The target is a DUF1492 domain-containing protein from Lactobacillales, possibly just one domain of it: MSEAKYLLQKIAFLDAEINSLIREHESVKSTLLKATDYSNEPVATTKRNTSEDKLVKLADKSSDIDLKIDELVDFKIMMGDYINRIEDIKYRIILREHYINGVPFSELPDVSDVIRYSERHLHRLHGEALLAFQEVLKDVS

The starting design is a 64-residue minibinder: SAEENVELLISAIFLTFKLIFRAIESGSPEARRRAREAIESVDRFERGEISAEEFREVMRRLEQ

The two are predicted to dock like this:
């Protein structure tokens, strides 16, 4: 697998997995908040302290997720700069919309008239776009 | 756990990105070997061919 394909594919993977972690995090937080709302017990009860401990651990995980989001955003900006070095506008739009903006391949013809092609033609252009990106990576060094 | 494995994988992918760009910028054969090893190790871990502990050790060594 080329560096170009690996980098771009893993952006899409990270977007999906980090968003999944965010959704799981919010679901757990909602459950814990509901439990504390129904349990208006005095300070120092074992049940209340257990819920507070879980909320503190959840806040630590939320901070870790925020750091991962920041790192992904920084990487996407850098990859966008490299995509912009590709001469052919069709290749730039295909790579940016699919890998950076998360547009499914089947919806690419809907984002721009410049790439309103058949699925078979878009698959061919996508392969060409990856080769163009790989050449940009080689030229950066 | 499954969650810990996903978090390990995410962190390893970010490290692998850094290794790829170090290799591109330096052009060094050593940097290229480290980047290639990282790519292969992530792939093997995703396929279940190495354990999480083996994978952590590989990533720890490559980070140095």
């Amino acid at each position: 697998m080329s560096e170009a394909k690996y980098l771009l594919q893993k952006i899409a993977f990270l977007d999906a997995e980090i968003n999944s972690l965010i959704r799981e995090h919010e679901s757990v937080k909602s459950t814990l908040l509901k439990a504390t709302d129904y349990s208006n017990e005095p300070v120092a009860t074992t049940k209340r302290n257990t819920s507070e401990d879980k909320l503190v651990k959840l806040a630590d995980k939320s901070s870790d997720i925020d750091l991962k989001i920041d790192e992904l955003v920084d990487f996407k900006i850098m990859m966008g700069d490299y995509i912009n070095r590709i001469e052919d506008i069709k290749y730039r739009i295909i790579l940016r919309e699919h890998y950076i903006n998360g547009v499914p391949f089947s919806e690419l013809p809907d984002v721009s008239d410049v790439i309103r092609y058949s699925e078979r033609h878009l698959h061919r252009l996508h392969g060409e776009a990856l080769l163009a990106f790989q050449e940009v990576l080689k030229d950066v060094s | 756990s499954a969650e810990e494995n996903v978090e390990l994988l995410i962190s390893a992918i970010f490290l692998t990105f850094k290794l790829i760009f170090r290799a591109i910028e330096s052009g060094s054969p050593e940097a290229r070997r480290r980047a290639r090893e990282a790519i292969e190790s992530v792939d093997r871990f995703e396929r279940g061919e190495i354990s999480a502990e083996e994978f952590r050790e590989v990533m720890r060594r490559l980070e140095q």

The site is mostly helical. The target offers a hydrophobic surface that includes Leu7, Phe13, Leu14, Ile18, Leu72, Phe75, Met78, Met79 and Tyr82, along with charged residues such as Glu3, Lys10, Glu17, Glu24, Lys61 and Glu71. The binder lays its first helix along this surface, and its second helix adds a few contacts.

All structures and binding changes described here are computational predictions, not experimental observations. Each step makes substitutions in the binder and compares the result with the parent sequence, the best design up to that point.

The first step changes phenylalanine 14 to aspartate and isoleucine 39 to asparagine. Phe14 rests against the target's Leu14, Ile18, Glu71 and Leu72, while Ile39, on the second helix, touches target Tyr6. Predicted binding is far weaker, and no reliable bound structure emerges. Both substitutions put polar groups at hydrophobic contacts, so either could be responsible.

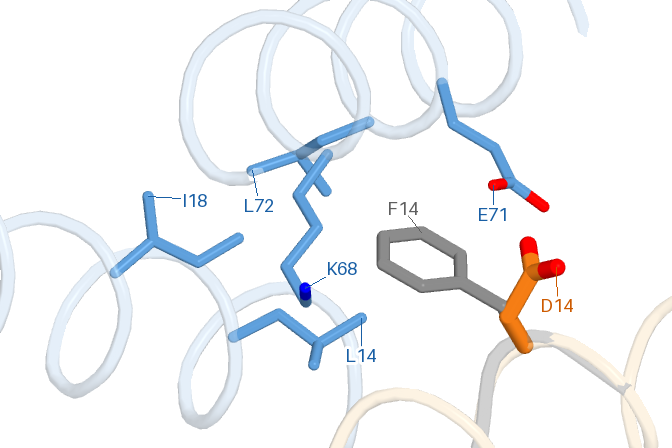
Phenylalanine 14 to aspartate, overlaid on the parent's pose near target Leu14, Ile18 and Leu72, with the old side chain gray, the new one orange and target residues blue. Dashes in these pictures mark polar contacts in a single prediction; the discussion ignores those that don't recur across predictions.

The next step changes only phenylalanine 14 to lysine, replacing the same ring beside target Leu14, Ile18, Glu71 and Leu72. The variant ranks far lower and cannot be placed with confidence. Lysine could in principle pair with Glu71, but burying a charge among aliphatic side chains is costly, which probably counts against aspartate here too.

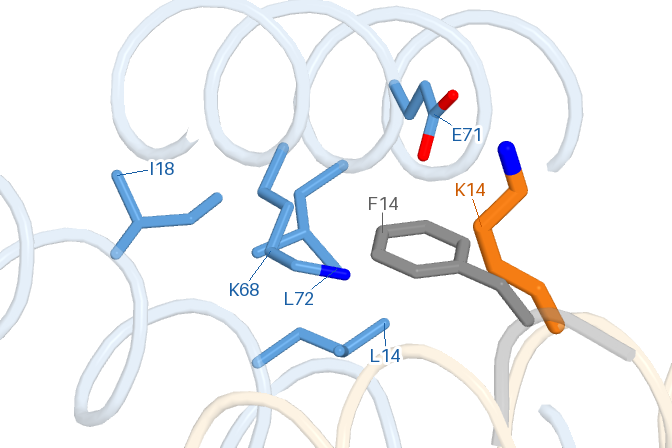
Phenylalanine 14 to lysine, with target Leu14, Ile18, Glu71 and Leu72.

Changing glutamate 46 to arginine reverses the charge of a second-helix residue that forms a salt bridge with target Lys10. Computed binding goes down sharply, leaving the binding mode uncertain. The likely cause is that an attraction has become a repulsion.

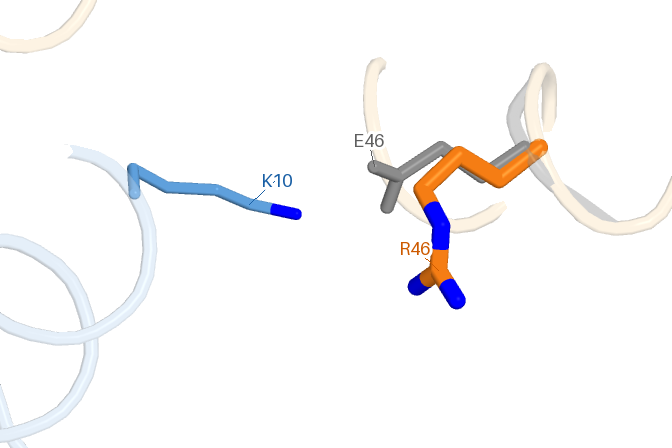
Glutamate 46 to arginine, overlaid on the parent's pose beside target Lys10.

Next comes phenylalanine 21 to isoleucine. The ring lies among the target's Leu7, Phe75, Met78, Met79 and Tyr82. This design underperforms by a wide margin in silico and yields no dependable complex. Isoleucine is also hydrophobic, but its shorter, branched side chain probably cannot span the same pocket.

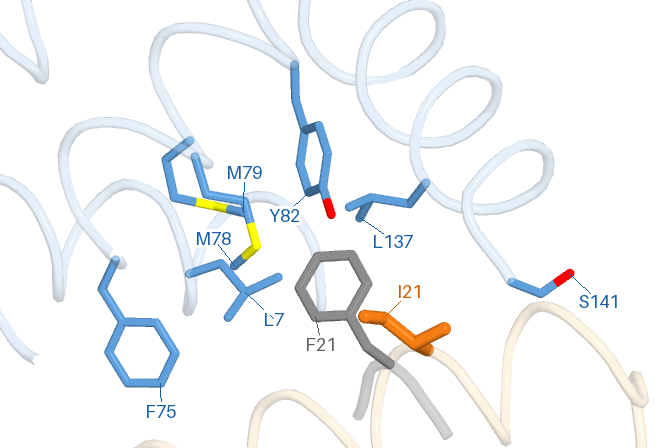
Phenylalanine 21 to isoleucine, with target Leu7, Phe75, Met78, Met79 and Tyr82.

The following step changes arginine 36 to aspartate, at a second-helix position with no consistent target contact. Predicted binding is improved, and the variant becomes the parent sequence. Asp36 sits near the like-charged target Glu3, so its own contact does not explain the gain. However, binder Arg32 now forms a salt bridge with that glutamate, and binder Ile10 reaches target Ile18, although binder Phe17 loses target Tyr6. An acid one helical turn from Arg32 may help position it better than a second arginine does.

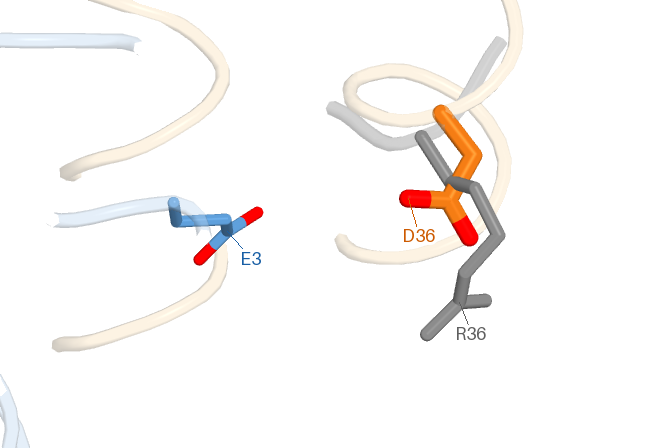
Arginine 36 to aspartate, near target Glu3.

With Asp36 in place, a step combines glutamate 7 to glutamine with phenylalanine 21 to tyrosine. Glu7 pairs with target Lys61 and touches Lys68, while Phe21 now contacts target Leu7, Met78, Met79, Tyr82 and Leu137. Predicted binding is greatly reduced, with no trustworthy placement of the binder. Losing a salt bridge and pushing a hydroxyl into a hydrophobic pocket are both plausible causes, and this step cannot separate them.

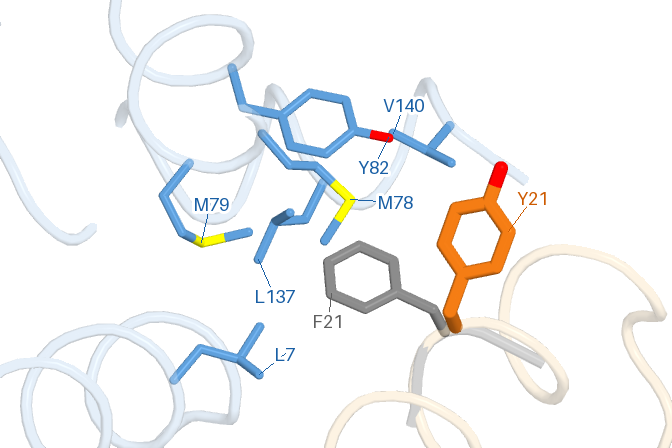
Phenylalanine 21 to tyrosine, overlaid on the parent's pose among target Leu7, Met78, Met79 and Tyr82.

Changing isoleucine 10 to leucine alters the branching of a side chain that touches target Leu14, Glu17, Ile18 and Lys68. The design ranks lower. Leu10 keeps Glu17 and Lys68 but loses both hydrophobic partners, and a new contact between binder Phe14 and target Lys68 apparently does not compensate. Even side chains of equal size can fit differently.

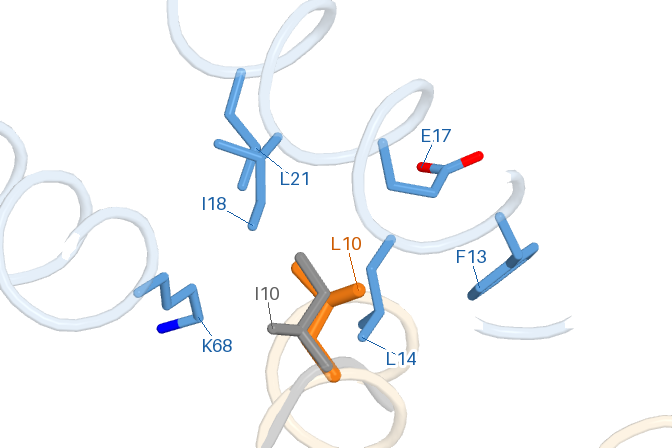
Isoleucine 10 to leucine, with target Leu14, Glu17, Ile18 and Lys68.

The next substitution is arginine 32 to methionine, at the residue paired with target Glu3. Computed binding goes down steeply. Met32 settles against target Tyr6 and the binder moves, with its Leu9 trading target Phe13 for Leu21 and its Ile10 leaving target Leu14. The salt bridge may help hold the binder in register, especially with Asp36 so close to the target's acid.

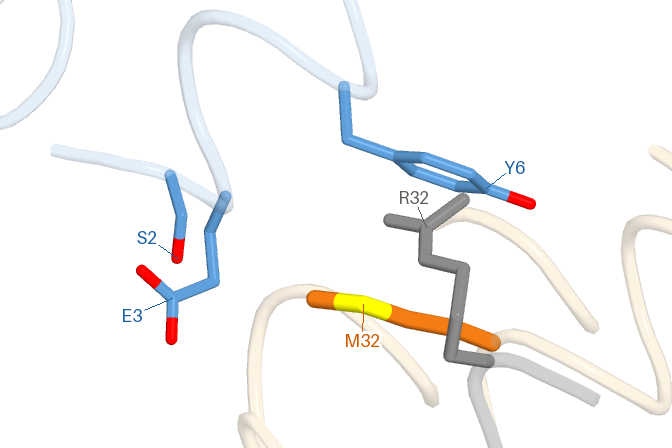
Arginine 32 to methionine near target Glu3 and Tyr6, with the parent overlaid on the variant's pose.

Another step pairs isoleucine 13 to valine with aspartate 36 to lysine. Ile13 nestles against target Lys10, Phe13 and Leu14, and Asp36 lies near target Glu3. Predicted binding is much weaker, and the bound arrangement is unresolved. Valine may leave a gap in the middle of the interface, while lysine restores a positive charge next to Arg32. Either or both could matter.

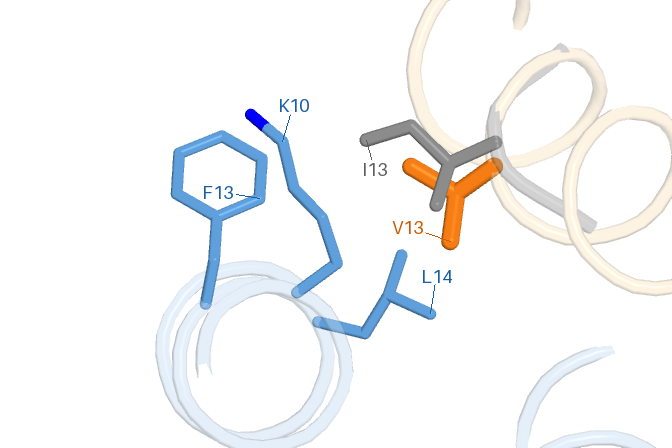
Isoleucine 13 to valine, overlaid on the parent's pose with target Lys10, Phe13 and Leu14.

Then isoleucine 20 to valine is tried together with glutamate 25 to proline. Ile20 contacts target Tyr6 and Leu7, whereas Glu25 only grazes target Val140. The pair underperforms heavily in silico. The binder is displaced, Val20 meets target Lys10 instead, Pro25 has no lasting contact, and the salt bridge from binder Lys18 to target Glu71 disappears. Valine offers less surface and proline tends to disrupt helices, so neither can be singled out.

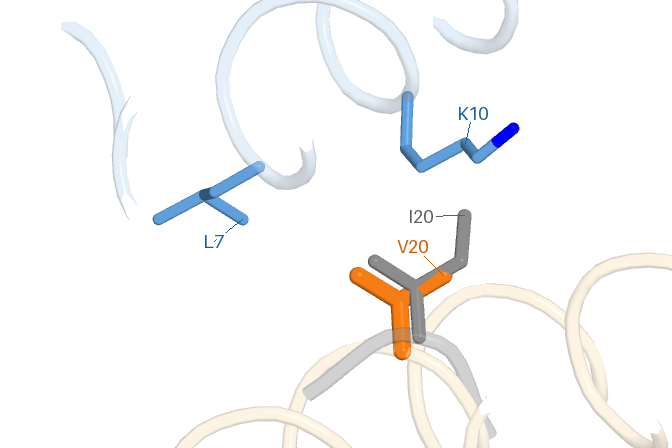
Isoleucine 20 to valine near target Leu7 and Lys10, with the parent overlaid on the variant's pose.

The next step changes isoleucine 24 to tyrosine, late in the first helix, where isoleucine touches only target Val140. Predicted binding is stronger, and Tyr24 joins Asp36 in the parent sequence. The tyrosine keeps Val140, adds target Leu137 and forms a hydrogen bond to target Glu3. It probably suits this edge of the site because its ring covers hydrophobic surface while its hydroxyl finds a polar partner.

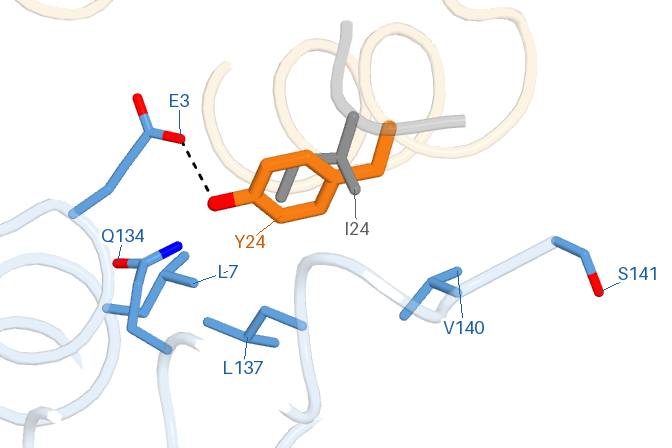
Isoleucine 24 to tyrosine, with target Glu3, Leu137 and Val140.

Next door, glutamate 25 to isoleucine replaces a residue that merely brushes target Val140 and Ser141. The result ranks much lower. Ile25 leans on Val140, while Tyr24 gives up that contact and gains target Gln134 and Lys138. These changes do not readily explain so large a drop, although isoleucine, like proline, removes a charge that may suit an exposed position.

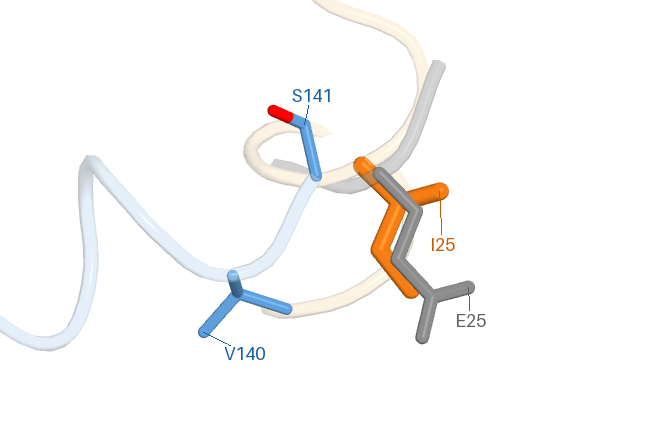
Glutamate 25 to isoleucine, beside target Val140 and Ser141.

Changing threonine 16 to valine swaps a hydroxyl for a methyl group in a residue that touches target Tyr6. Predicted binding is substantially reduced. The binder adopts a different position, with Val16 against target Leu14, and it loses both the salt bridge from its Glu3 to target Lys61 and the contact from its Leu9 to target Phe13. The extra hydrophobicity may encourage a competing, poorer alignment.

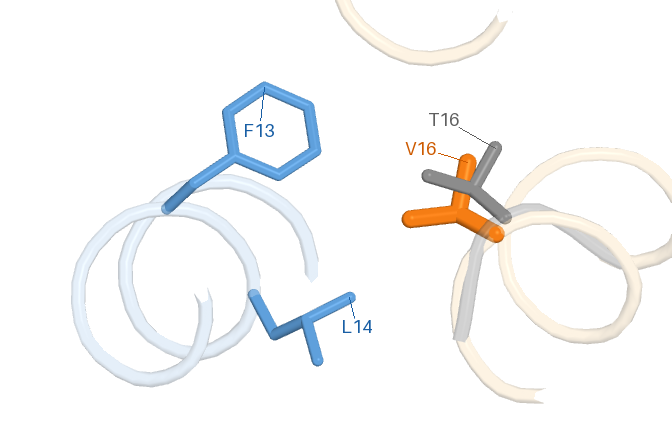
Threonine 16 to valine near target Phe13 and Leu14, with the parent overlaid on the variant's pose.

The following step combines valine 6 to arginine with phenylalanine 17 to methionine. Val6 touches target Glu17, and Phe17 lies against target Leu7, Lys10, Leu14 and Phe75. This variant outperforms the parent sequence in silico, and both substitutions are carried forward. Arg6 forms salt bridges with target Glu17 and Glu24, makes hydrogen bonds to Ser20 and the Glu17 backbone, and rests on Leu21. Met17 keeps target Leu7, Leu14 and Phe75, exchanging Lys10 for Ile11. Binder Tyr24 also bonds to target Gln134, and Glu25 takes over its contact with Val140. Arginine plausibly complements the acidic patch and flexible methionine the hydrophobic groove, but their separate contributions are unknown.

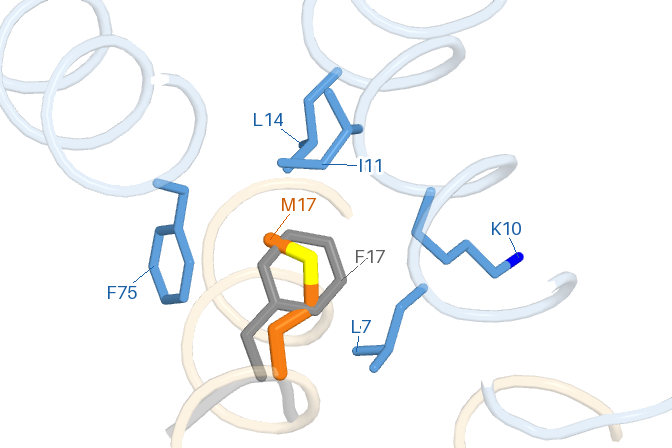
Phenylalanine 17 to methionine, with target Leu7, Lys10, Ile11, Leu14 and Phe75.

On this new parent sequence, isoleucine 20 to tyrosine enlarges the side chain that meets target Tyr6 and Leu7. Computed binding goes down a long way. Tyr20 keeps Leu7 but exchanges Tyr6 for target Glu3. Farther along the helix, Arg6 loses its hydrogen bonds and binder Glu3 parts from target Lys61. The ring may be too bulky here, disturbing how the whole helix sits.

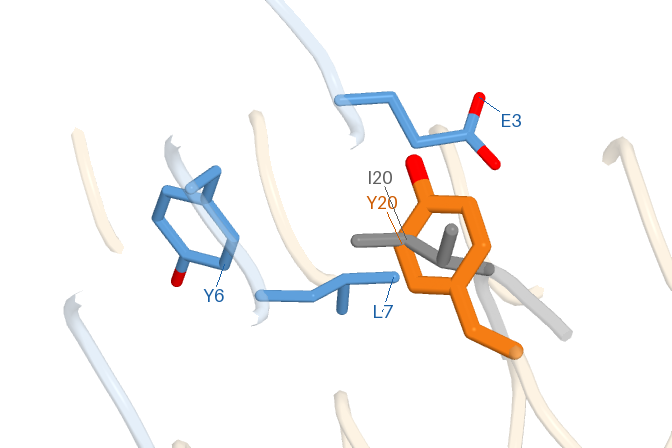
Isoleucine 20 to tyrosine, with target Glu3, Tyr6 and Leu7.

Changing leucine 9 to threonine puts a smaller, polar residue where leucine touches target Phe13. Predicted binding is essentially unchanged, and the parent sequence is kept. Thr9 still meets Phe13, suggesting that this position has some latitude. Arg6 loses its hydrogen bonds to target Ser20 and the Glu17 backbone but keeps its salt bridges, so those hydrogen bonds may be dispensable.

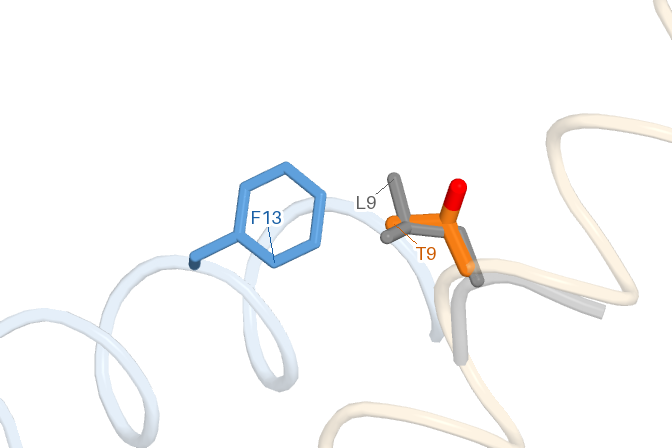
Leucine 9 to threonine, beside target Phe13.

The best design carries Arg6, Met17, Tyr24 and Asp36. It ranks far higher than the starting design, and its interface is predicted with confidence: SAEENRELLISAIFLTMKLIFRAYESGSPEARRRADEAIESVDRFERGEISAEEFREVMRRLEQ

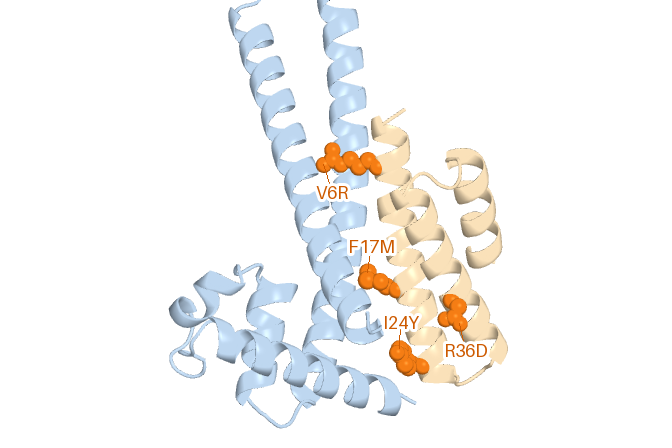
The final complex, with the target pale blue, the binder pale orange and the side chains that differ from the start shown as orange spheres.

Against this target, the predictions favor a helix with a closely fitted hydrophobic face. On the binder, that means phenylalanine at 14 against target Leu14, Ile18 and Leu72, and at 21 in the pocket around target Met78, Met79 and Tyr82. Isoleucine is preferred at 10 and 20, and Ile13 and Met17 complete the face, though neither was varied alone. Tyrosine suits position 24, where its hydroxyl can reach target Glu3 and Gln134.

Around that face, the predictions favor complementary charges: binder Glu46 for target Lys10, and Arg32, with Asp36 nearby, for target Glu3. The best design also sets Arg6 against target Glu17 and Glu24, Lys18 against Glu71, and its own Glu3 and Glu7 against target Lys61 and Lys68. Position 9 tolerates threonine. The changes to avoid are a charge at 14, a smaller side chain at 21, a bulky ring at 20, loss of the charge pairing at 32 or 46, and hydrophobic replacements for Thr16 or Glu25.